# Fitting a minibinder to the helices of an NTF2 domain

The surface covered by this 92-residue minibinder lay mainly along two helical stretches of an NTF2 domain-containing protein from Physalacriaceae. One offered hydrophobic side chains among serines, glycines and a glutamate, while the other was rich in charged residues.

Target sequence: MSAPSPVSESQYKDAEKWIEDFYHLMGTLDLPKFTSTYLKEDVLFHFTNLPPMKGRESLFSVFGLLGGVCTSITHKVTDLKVLSDRIMAASTVDYIFINGEQCSMNAFAILHKTPEEEQASQYFIYGDFTPCYQILGNLKAAAEAEESEART

Starting binder: GRDDLRAVLLLQRFLASGGRDRDALARIIRKAERATERQLAGVFYFVYYNNVRDSARNRRAFRRVLREAARRNPAARPVVRRLLRKLDELDR

A model of the two together, with the target as the first chain:
């Protein structure tokens, strides 16, 4: 596998805007619009230790529910590296859930795209989602308790 | 929203029962009848990737939900067709 080359300063600035717009649209929680705008139809999605998943719809495996239980997801890019075939971004991510609970995490993303492409062919996400999963667990427990009471 | 979470939990409960929990099924279908395509995609793909893809038993039970949703709500038909195609590929 050959090493990717550096990009020009103007290509770097374009990538900086691209990743900013990418995370802004993700933060609107309109997952179909987000995935169709920035990801290729056959995107390969790599989420932490899970096996790769193919297609825009695979993003729903993680974000399909998060979009329904969060009122806000906000990325702040803290570091950016751009190569001829990929963008690599470190960020902090703040979540606000529908029950008012909040958490933050550090995340790292790799988006495979050339400067000429508008859509990425691969999307890697690395991060420790434990705080988010704990809050989601609280929401699930509350919903299950409501279901049990409704049956009596 | 909260309805999406409840739909996911009902689906997971139905699948865990081996497709035997008729109350869960009825409630899933009532929710599906009024859902938008976006809501259906969010719930069905989440459950597909997290609960269904790697379990032949769950694939059979999930197909029942998908077919009934498509029968009751035309908005479900595009997502159901895509998912049934994916399930057919896994079962071959």
């Amino acid at each position: 596998m050959s090493a990717p080359s550096p990009v020009s300063e103007s290509q770097y600035k374009d990538a900086e805007k691209w990743i900013e717009d990418f995370y802004h649209l993700m933060g609107t929680l309109d997952l179909p619009k987000f995935t169709s705008t920035y990801l290729k139809e056959d995107v390969l999605f790599h989420f932490t230790n899970l096996p790769p998943m193919k297609g825009r719809e695979s993003l729903f495996s993680v974000f399909g529910l998060l979009g329904g239980v969060c009122t806000s997801i906000t990325h702040k890019v803290t570091d950016l590296k751009v190569l001829s075939d990929r963008i690599m971004a470190a960020s902090t991510v703040d979540y606000i859930f529908i029950n008012g609970e909040q958490c933050s995490m550090n995340a790292f993303a790799i988006l495979h795209k050339t400067p000429e492409e508008e859509q990425a062919s691969q999307y890697f996400i690395y991060g420790d989602f434990t705080p988010c999963y704990q809050i989601l667990g609280n929401l699930k427990a509350a919903a299950e308790a409501e279901e049990s009471e409704a049956r009596t | 929203g909260r309805d999406d979470l409840r739909a996911v939990l009902l689906l997971q409960r139905f699948l865990a029962s081996g497709g035997r929990d008729r109350d869960a099924l009825a409630r899933i279908i009532r929710k599906a009848e009024r859902a938008t395509e976006r809501q259906l995609a969010g719930v069905f793909y989440f459950v597909y990737y997290n609960n269904v893809r790697d379990s032949a038993r769950n694939r059979r039970a999930f197909r029942r939900v998908l077919r009934e949703a498509a029968r009751r709500n035309p908005a479900a038909r595009p997502v159901v067709r895509r998912l049934l195609r994916k399930l057919d590929e896994l079962d071959r």

Binder helix 3 lay against target residues E57 to L65, helix 1 reached from L65 and V69 across to the stretch from L139 to R151, and helix 2 met E147 and R151. All structures and binding outcomes here came from computed models of the complex, with nothing measured. Each variant was made from, and compared with, the best design up to that point, called the parent sequence.

## The charged edge and the aromatic face of helix 3

The first variant, R13T, removed a helix 1 arginine that sat near the like-charged target R151. Predicted binding was about the same, and the change was not kept. T13 had no stable partner, binder R6 and L10 settled against target E147, and binder L5 lost target L65. Any repulsion from R13 was probably minor.

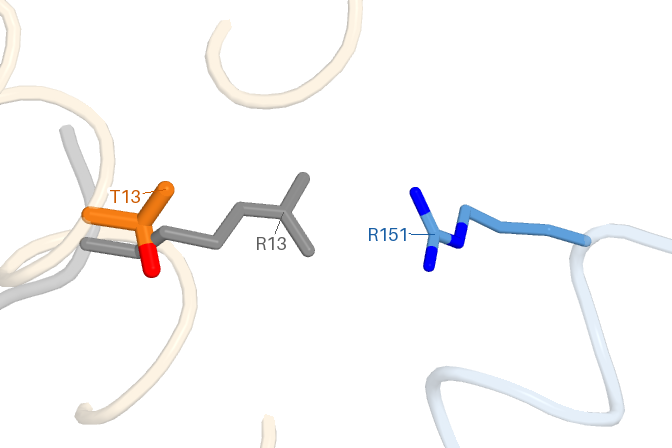
R13T beside target R151, with the old side chain in gray, the new one in orange and target residues in blue. Each close-up shows one of several predicted models, with close polar atoms joined by dashes; some don't hold up in repeat predictions, and the text doesn't count them.

Next came G1N, F46L and R53Q. The binder's G1 had made a backbone hydrogen bond to target G68, F46 had rested on S61 and L65, and loop residue R53 had grazed M53. This variant was predicted to bind more weakly and could not be placed reliably. Leucine may have covered less surface than the ring, but its effect was not isolated.

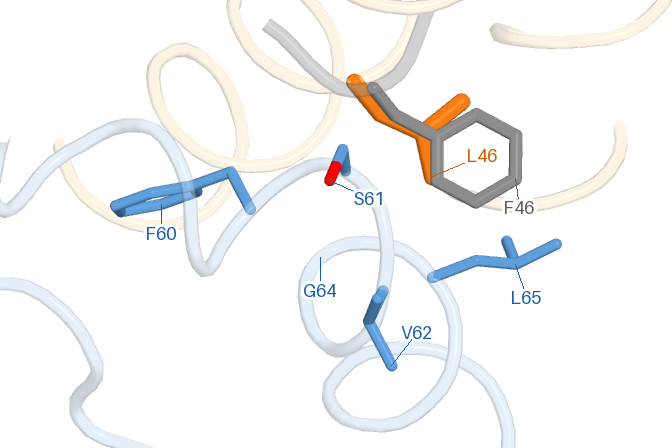
F46L among target F60, S61, G64 and L65.

G1M and R53I altered the same loop positions, together with Y49E in helix 3, where tyrosine had covered target M53, E57, S58 and S61. Weaker binding was predicted, with no dependable model of the contacts. Glutamate plausibly both sacrificed the ring's packing and repelled target E57.

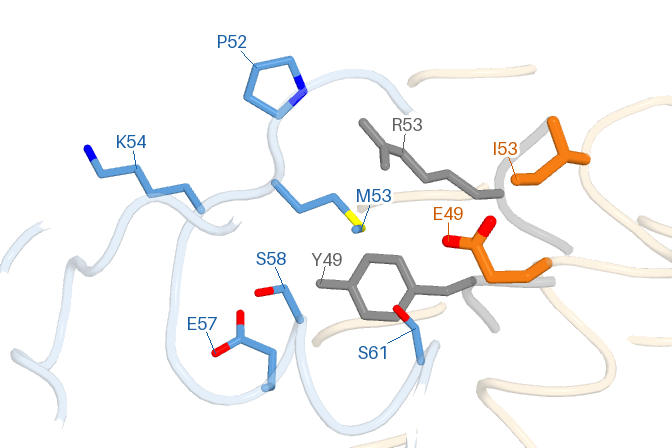
Y49E and R53I near target M53, E57, S58 and S61.

R13Y and D23W both faced target R151, with which D23 in helix 2 had formed a salt bridge. Modelled binding was essentially unchanged, so the parent sequence stayed. W23 lay against target A150 and R151, Y13 only brushed E144 and R151, and binder D21 now paired with R151, perhaps compensating for the lost bridge.

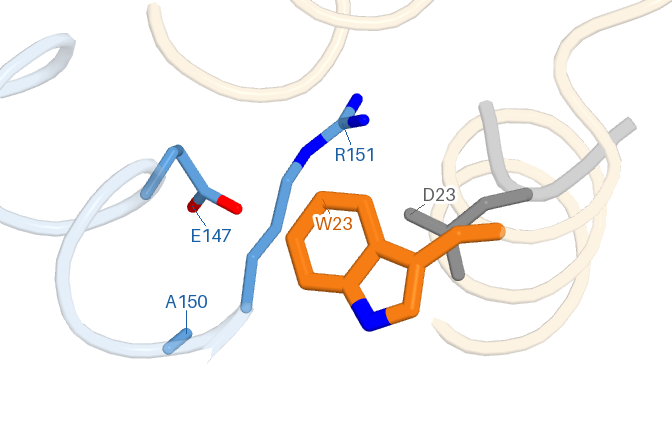
D23W with target E147, A150 and R151.

Another variant combined L5I, Y45D and K86R. L5 in helix 1 had nestled among target L65, V69, L139 and K140, Y45 in helix 3 had lain on E57 and F60, and K86 in helix 5 had skimmed K54 and E57. It was predicted to bind far more weakly, and its placement was uncertain. An aspartate beside target E57 was the likeliest culprit, though the branching of isoleucine could also have mattered.

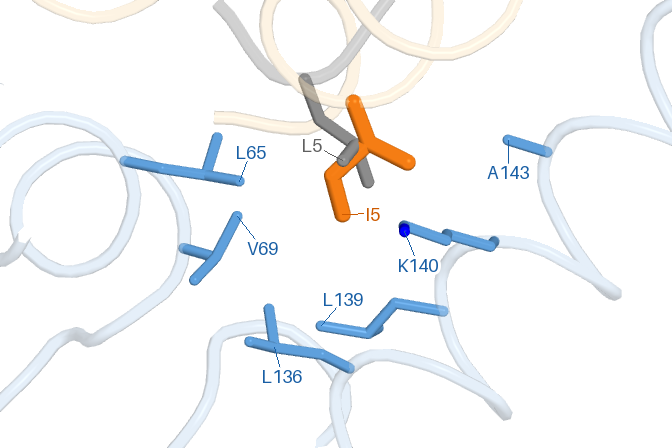
L5I among target L65, V69, L139 and K140.

D23N and R27E replaced the helix 2 residues that bridged to target R151 and E147, respectively, while Y49E removed the ring beside target E57. Predicted binding was much weaker, leaving no trustworthy contacts to inspect. Both new glutamates would have faced acidic residues, suggesting repulsion at separate sites.

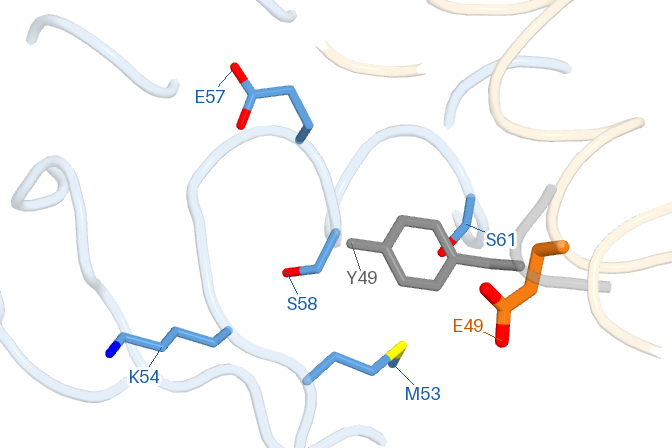
Y49E facing target M53, E57, S58 and S61.

Y49E was then combined with R53L, at the fringe near target M53, and L87N, at a helix 5 position without a lasting target contact. This variant was expected to bind more weakly and had no reliable bound arrangement. Y49E was never tested alone, but its record with different companions suggested that an acid suited this site poorly.

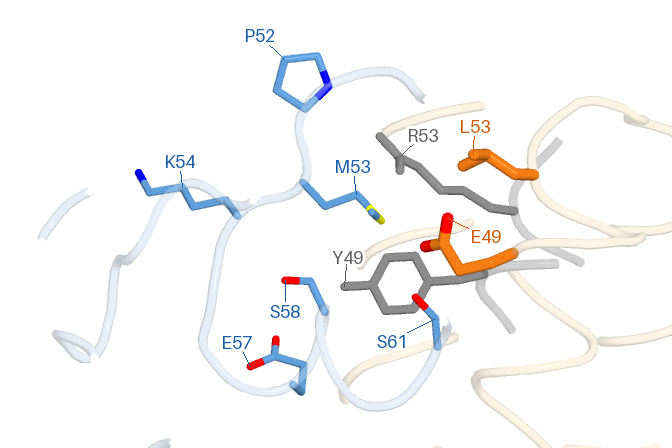
Y49E and R53L beside target M53, K54, E57 and S61.

## Around target G64, G68 and V69

D4Q in helix 1 came with G42N in helix 3. D4 had only brushed target L65 and G68, and G42 had scarcely reached F60 and G64. The pair was predicted to bind more tightly and became the parent sequence. Q4 now rested on target G68 and N42 on G64. Glycines leave a helix's backbone exposed, and these neutral amides probably filled the shallow spaces above it, although neither could be credited separately.

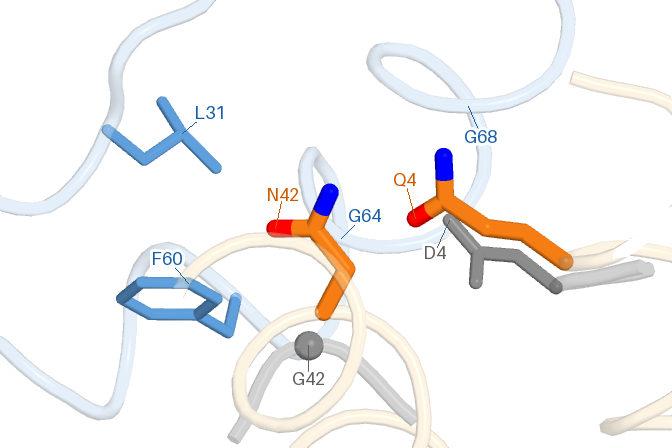
G42N and D4Q with target F60, G64 and G68.

R2V, L5F and R82M followed. Binder R2 had leaned on target I98, L5 had occupied the patch around V69 and L139, and R82 in helix 5 had packed against E57 and formed a salt bridge with it. The prediction was weaker binding. V2 still met I98 and F5 covered the patch, including A143, but M82 hardly reached E57, and binder G1 lost its hydrogen bond to G68. Those polar losses may have outweighed anything the larger ring offered.

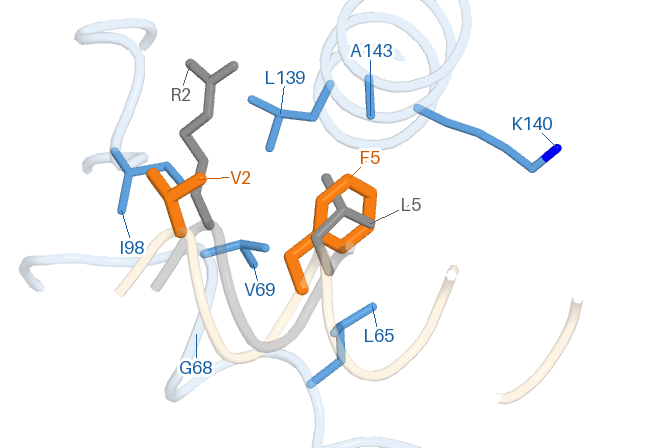
L5F and R2V near target V69, I98, L139 and A143.

## Helix 3 over target E57 and F60

Q4T altered the binder's contact with target G68, while A41K and Y45K replaced residues lying on F60, with Y45 also touching E57. Far weaker binding was predicted, and no convincing complex emerged. Lysine might have paired with E57, but crowding charges over the hydrophobic F60 probably cost more.

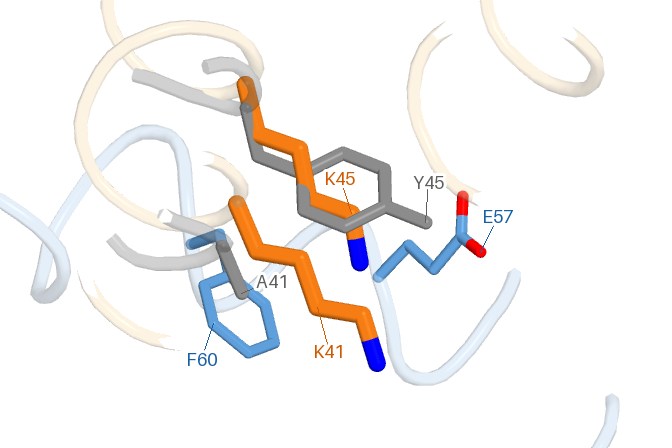
Y45K and A41K over target E57 and F60.

Y45L alone exchanged the tyrosine on target E57 and F60 for a smaller aliphatic residue. It was predicted to bind more tightly and was carried forward. L45 kept both partners, while target E147 lost its salt bridge with binder R13 and its proximity to the like-charged D23. The contacts did not clearly explain the gain, though leucine may have fitted F60 better.

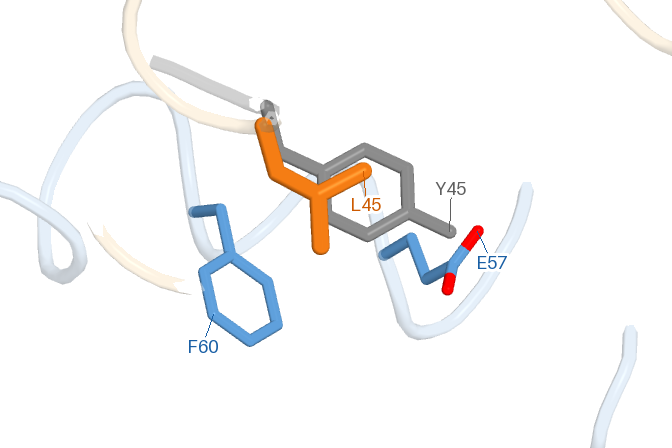
Y45L against target E57 and F60.

F46N and Y49F changed the binder rings covering target S61 and L65, and E57, S58 and S61, respectively. Modelled binding weakened. F49 retained the tyrosine's partners, whereas N46 traded packing for hydrogen bonds to the backbone of target F60 and S61. Binder R6 also gained a salt bridge to E147. Losing the hydrophobic cover on L65 seemed the most likely cause.

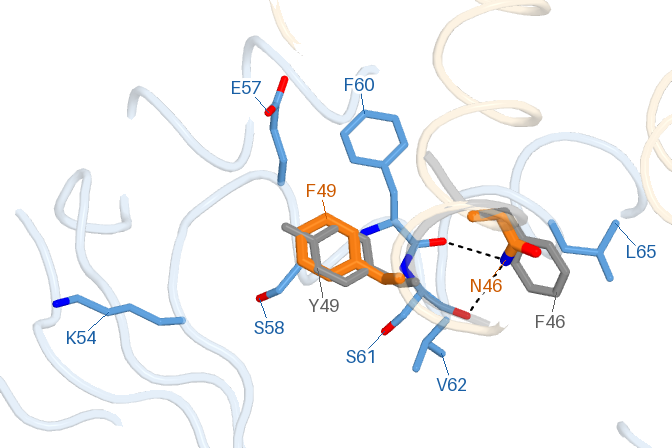
Y49F and F46N along target E57, F60, S61 and L65.

D21S changed a binder loop residue with no stable target partner, and N42E replaced the amide on target G64. This pair was predicted to bind more weakly. S21 stayed uninvolved, E42 lay against F60 instead of G64, and binder R13 regained its bridge to E147. A carboxylate beside the nonpolar F60 may have been costly to desolvate.

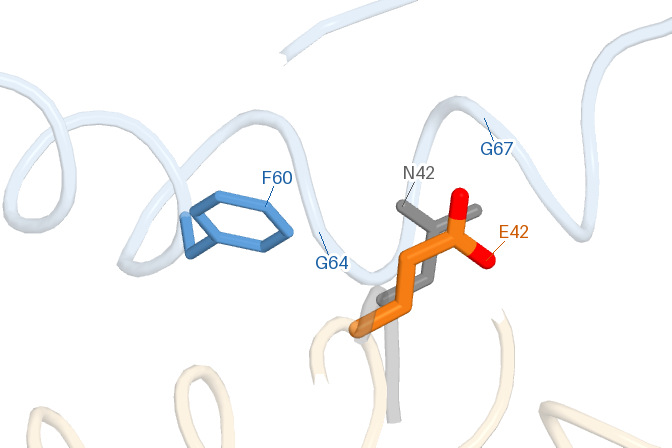
N42E near target F60, G64 and G67.

## Beside target E146 and E147

R6K, F44M and Y49F came together. R6 in helix 1 had formed a salt bridge with target E146, F44 had no persistent target contact, and Y49 had covered E57, S58 and S61. Tighter binding was predicted, and all three entered the parent sequence. K6 kept the bridge and also lay along target A143, E146 and E147. F49 held the same partners, M44 remained off the interface, and binder R82 stopped packing against E57. The lysine's added packing was a plausible explanation, but no variant isolated it.

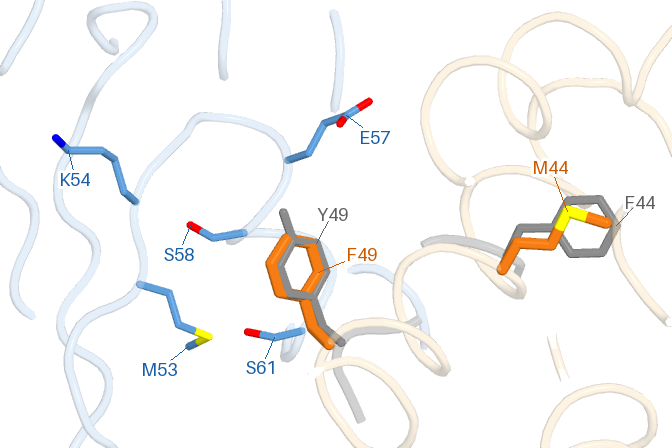
Y49F and F44M with target E57, S58 and S61.

K31R swapped one basic residue for another in helix 2, where lysine had paired with target E147. The variant was predicted to bind more weakly and was dropped. R31 preserved the salt bridge and binder R53 gained packing against target M53, so the contacts did not account for the loss.

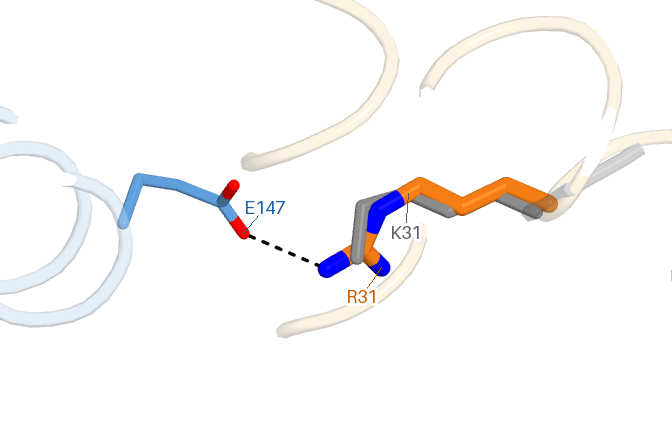
K31R beside target E147.

## What this surface wants from a binder

The best design carried D4Q, R6K, G42N, F44M, Y45L and Y49F. It was predicted to bind far more tightly than the starting binder, with a confidently modelled interface.

Final binder: GRDQLKAVLLLQRFLASGGRDRDALARIIRKAERATERQLANVMLFVYFNNVRDSARNRRAFRRVLREAARRNPAARPVVRRLLRKLDELDR

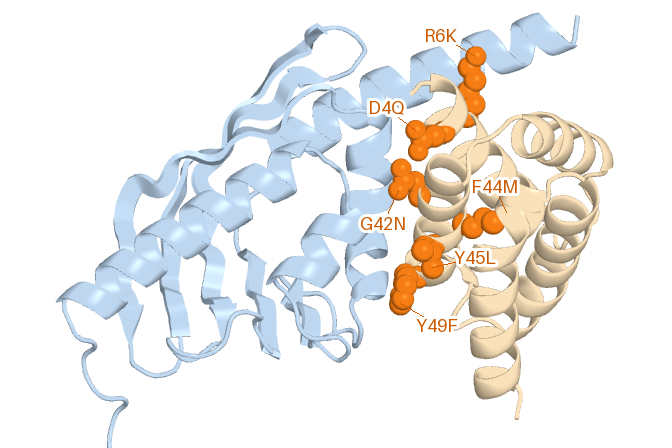
The final complex, with the target in pale blue, the binder in pale orange and side chains that differ from the start as orange spheres.

The predictions favored a hydrophobic face on binder helix 3, with leucine at 45 against target F60, phenylalanine at 46 over S61 and L65, and an aromatic ring at 49 across E57, S58 and S61. They also favored neutral amides at binder positions 4 and 42, introduced together opposite the target's glycines. Binder L5 occupied the patch around V69 and L139, while G1 and N50 hydrogen-bonded to the target backbone.

Complementary charges surrounded that center: binder R2 and K6 met target E146, R27 and K31 met E147, D23 met R151, and R82 and K86 met E57. Removing the like charge at binder position 13 brought no predicted benefit.

The predictions disfavored arginine at binder position 31, along with variants that put charges at 41, 42, 45 or 49 or removed the ring at 46. Those helix 3 changes always came with others, but together they argued for keeping that contact patch uncharged and placing salt bridges around its rim.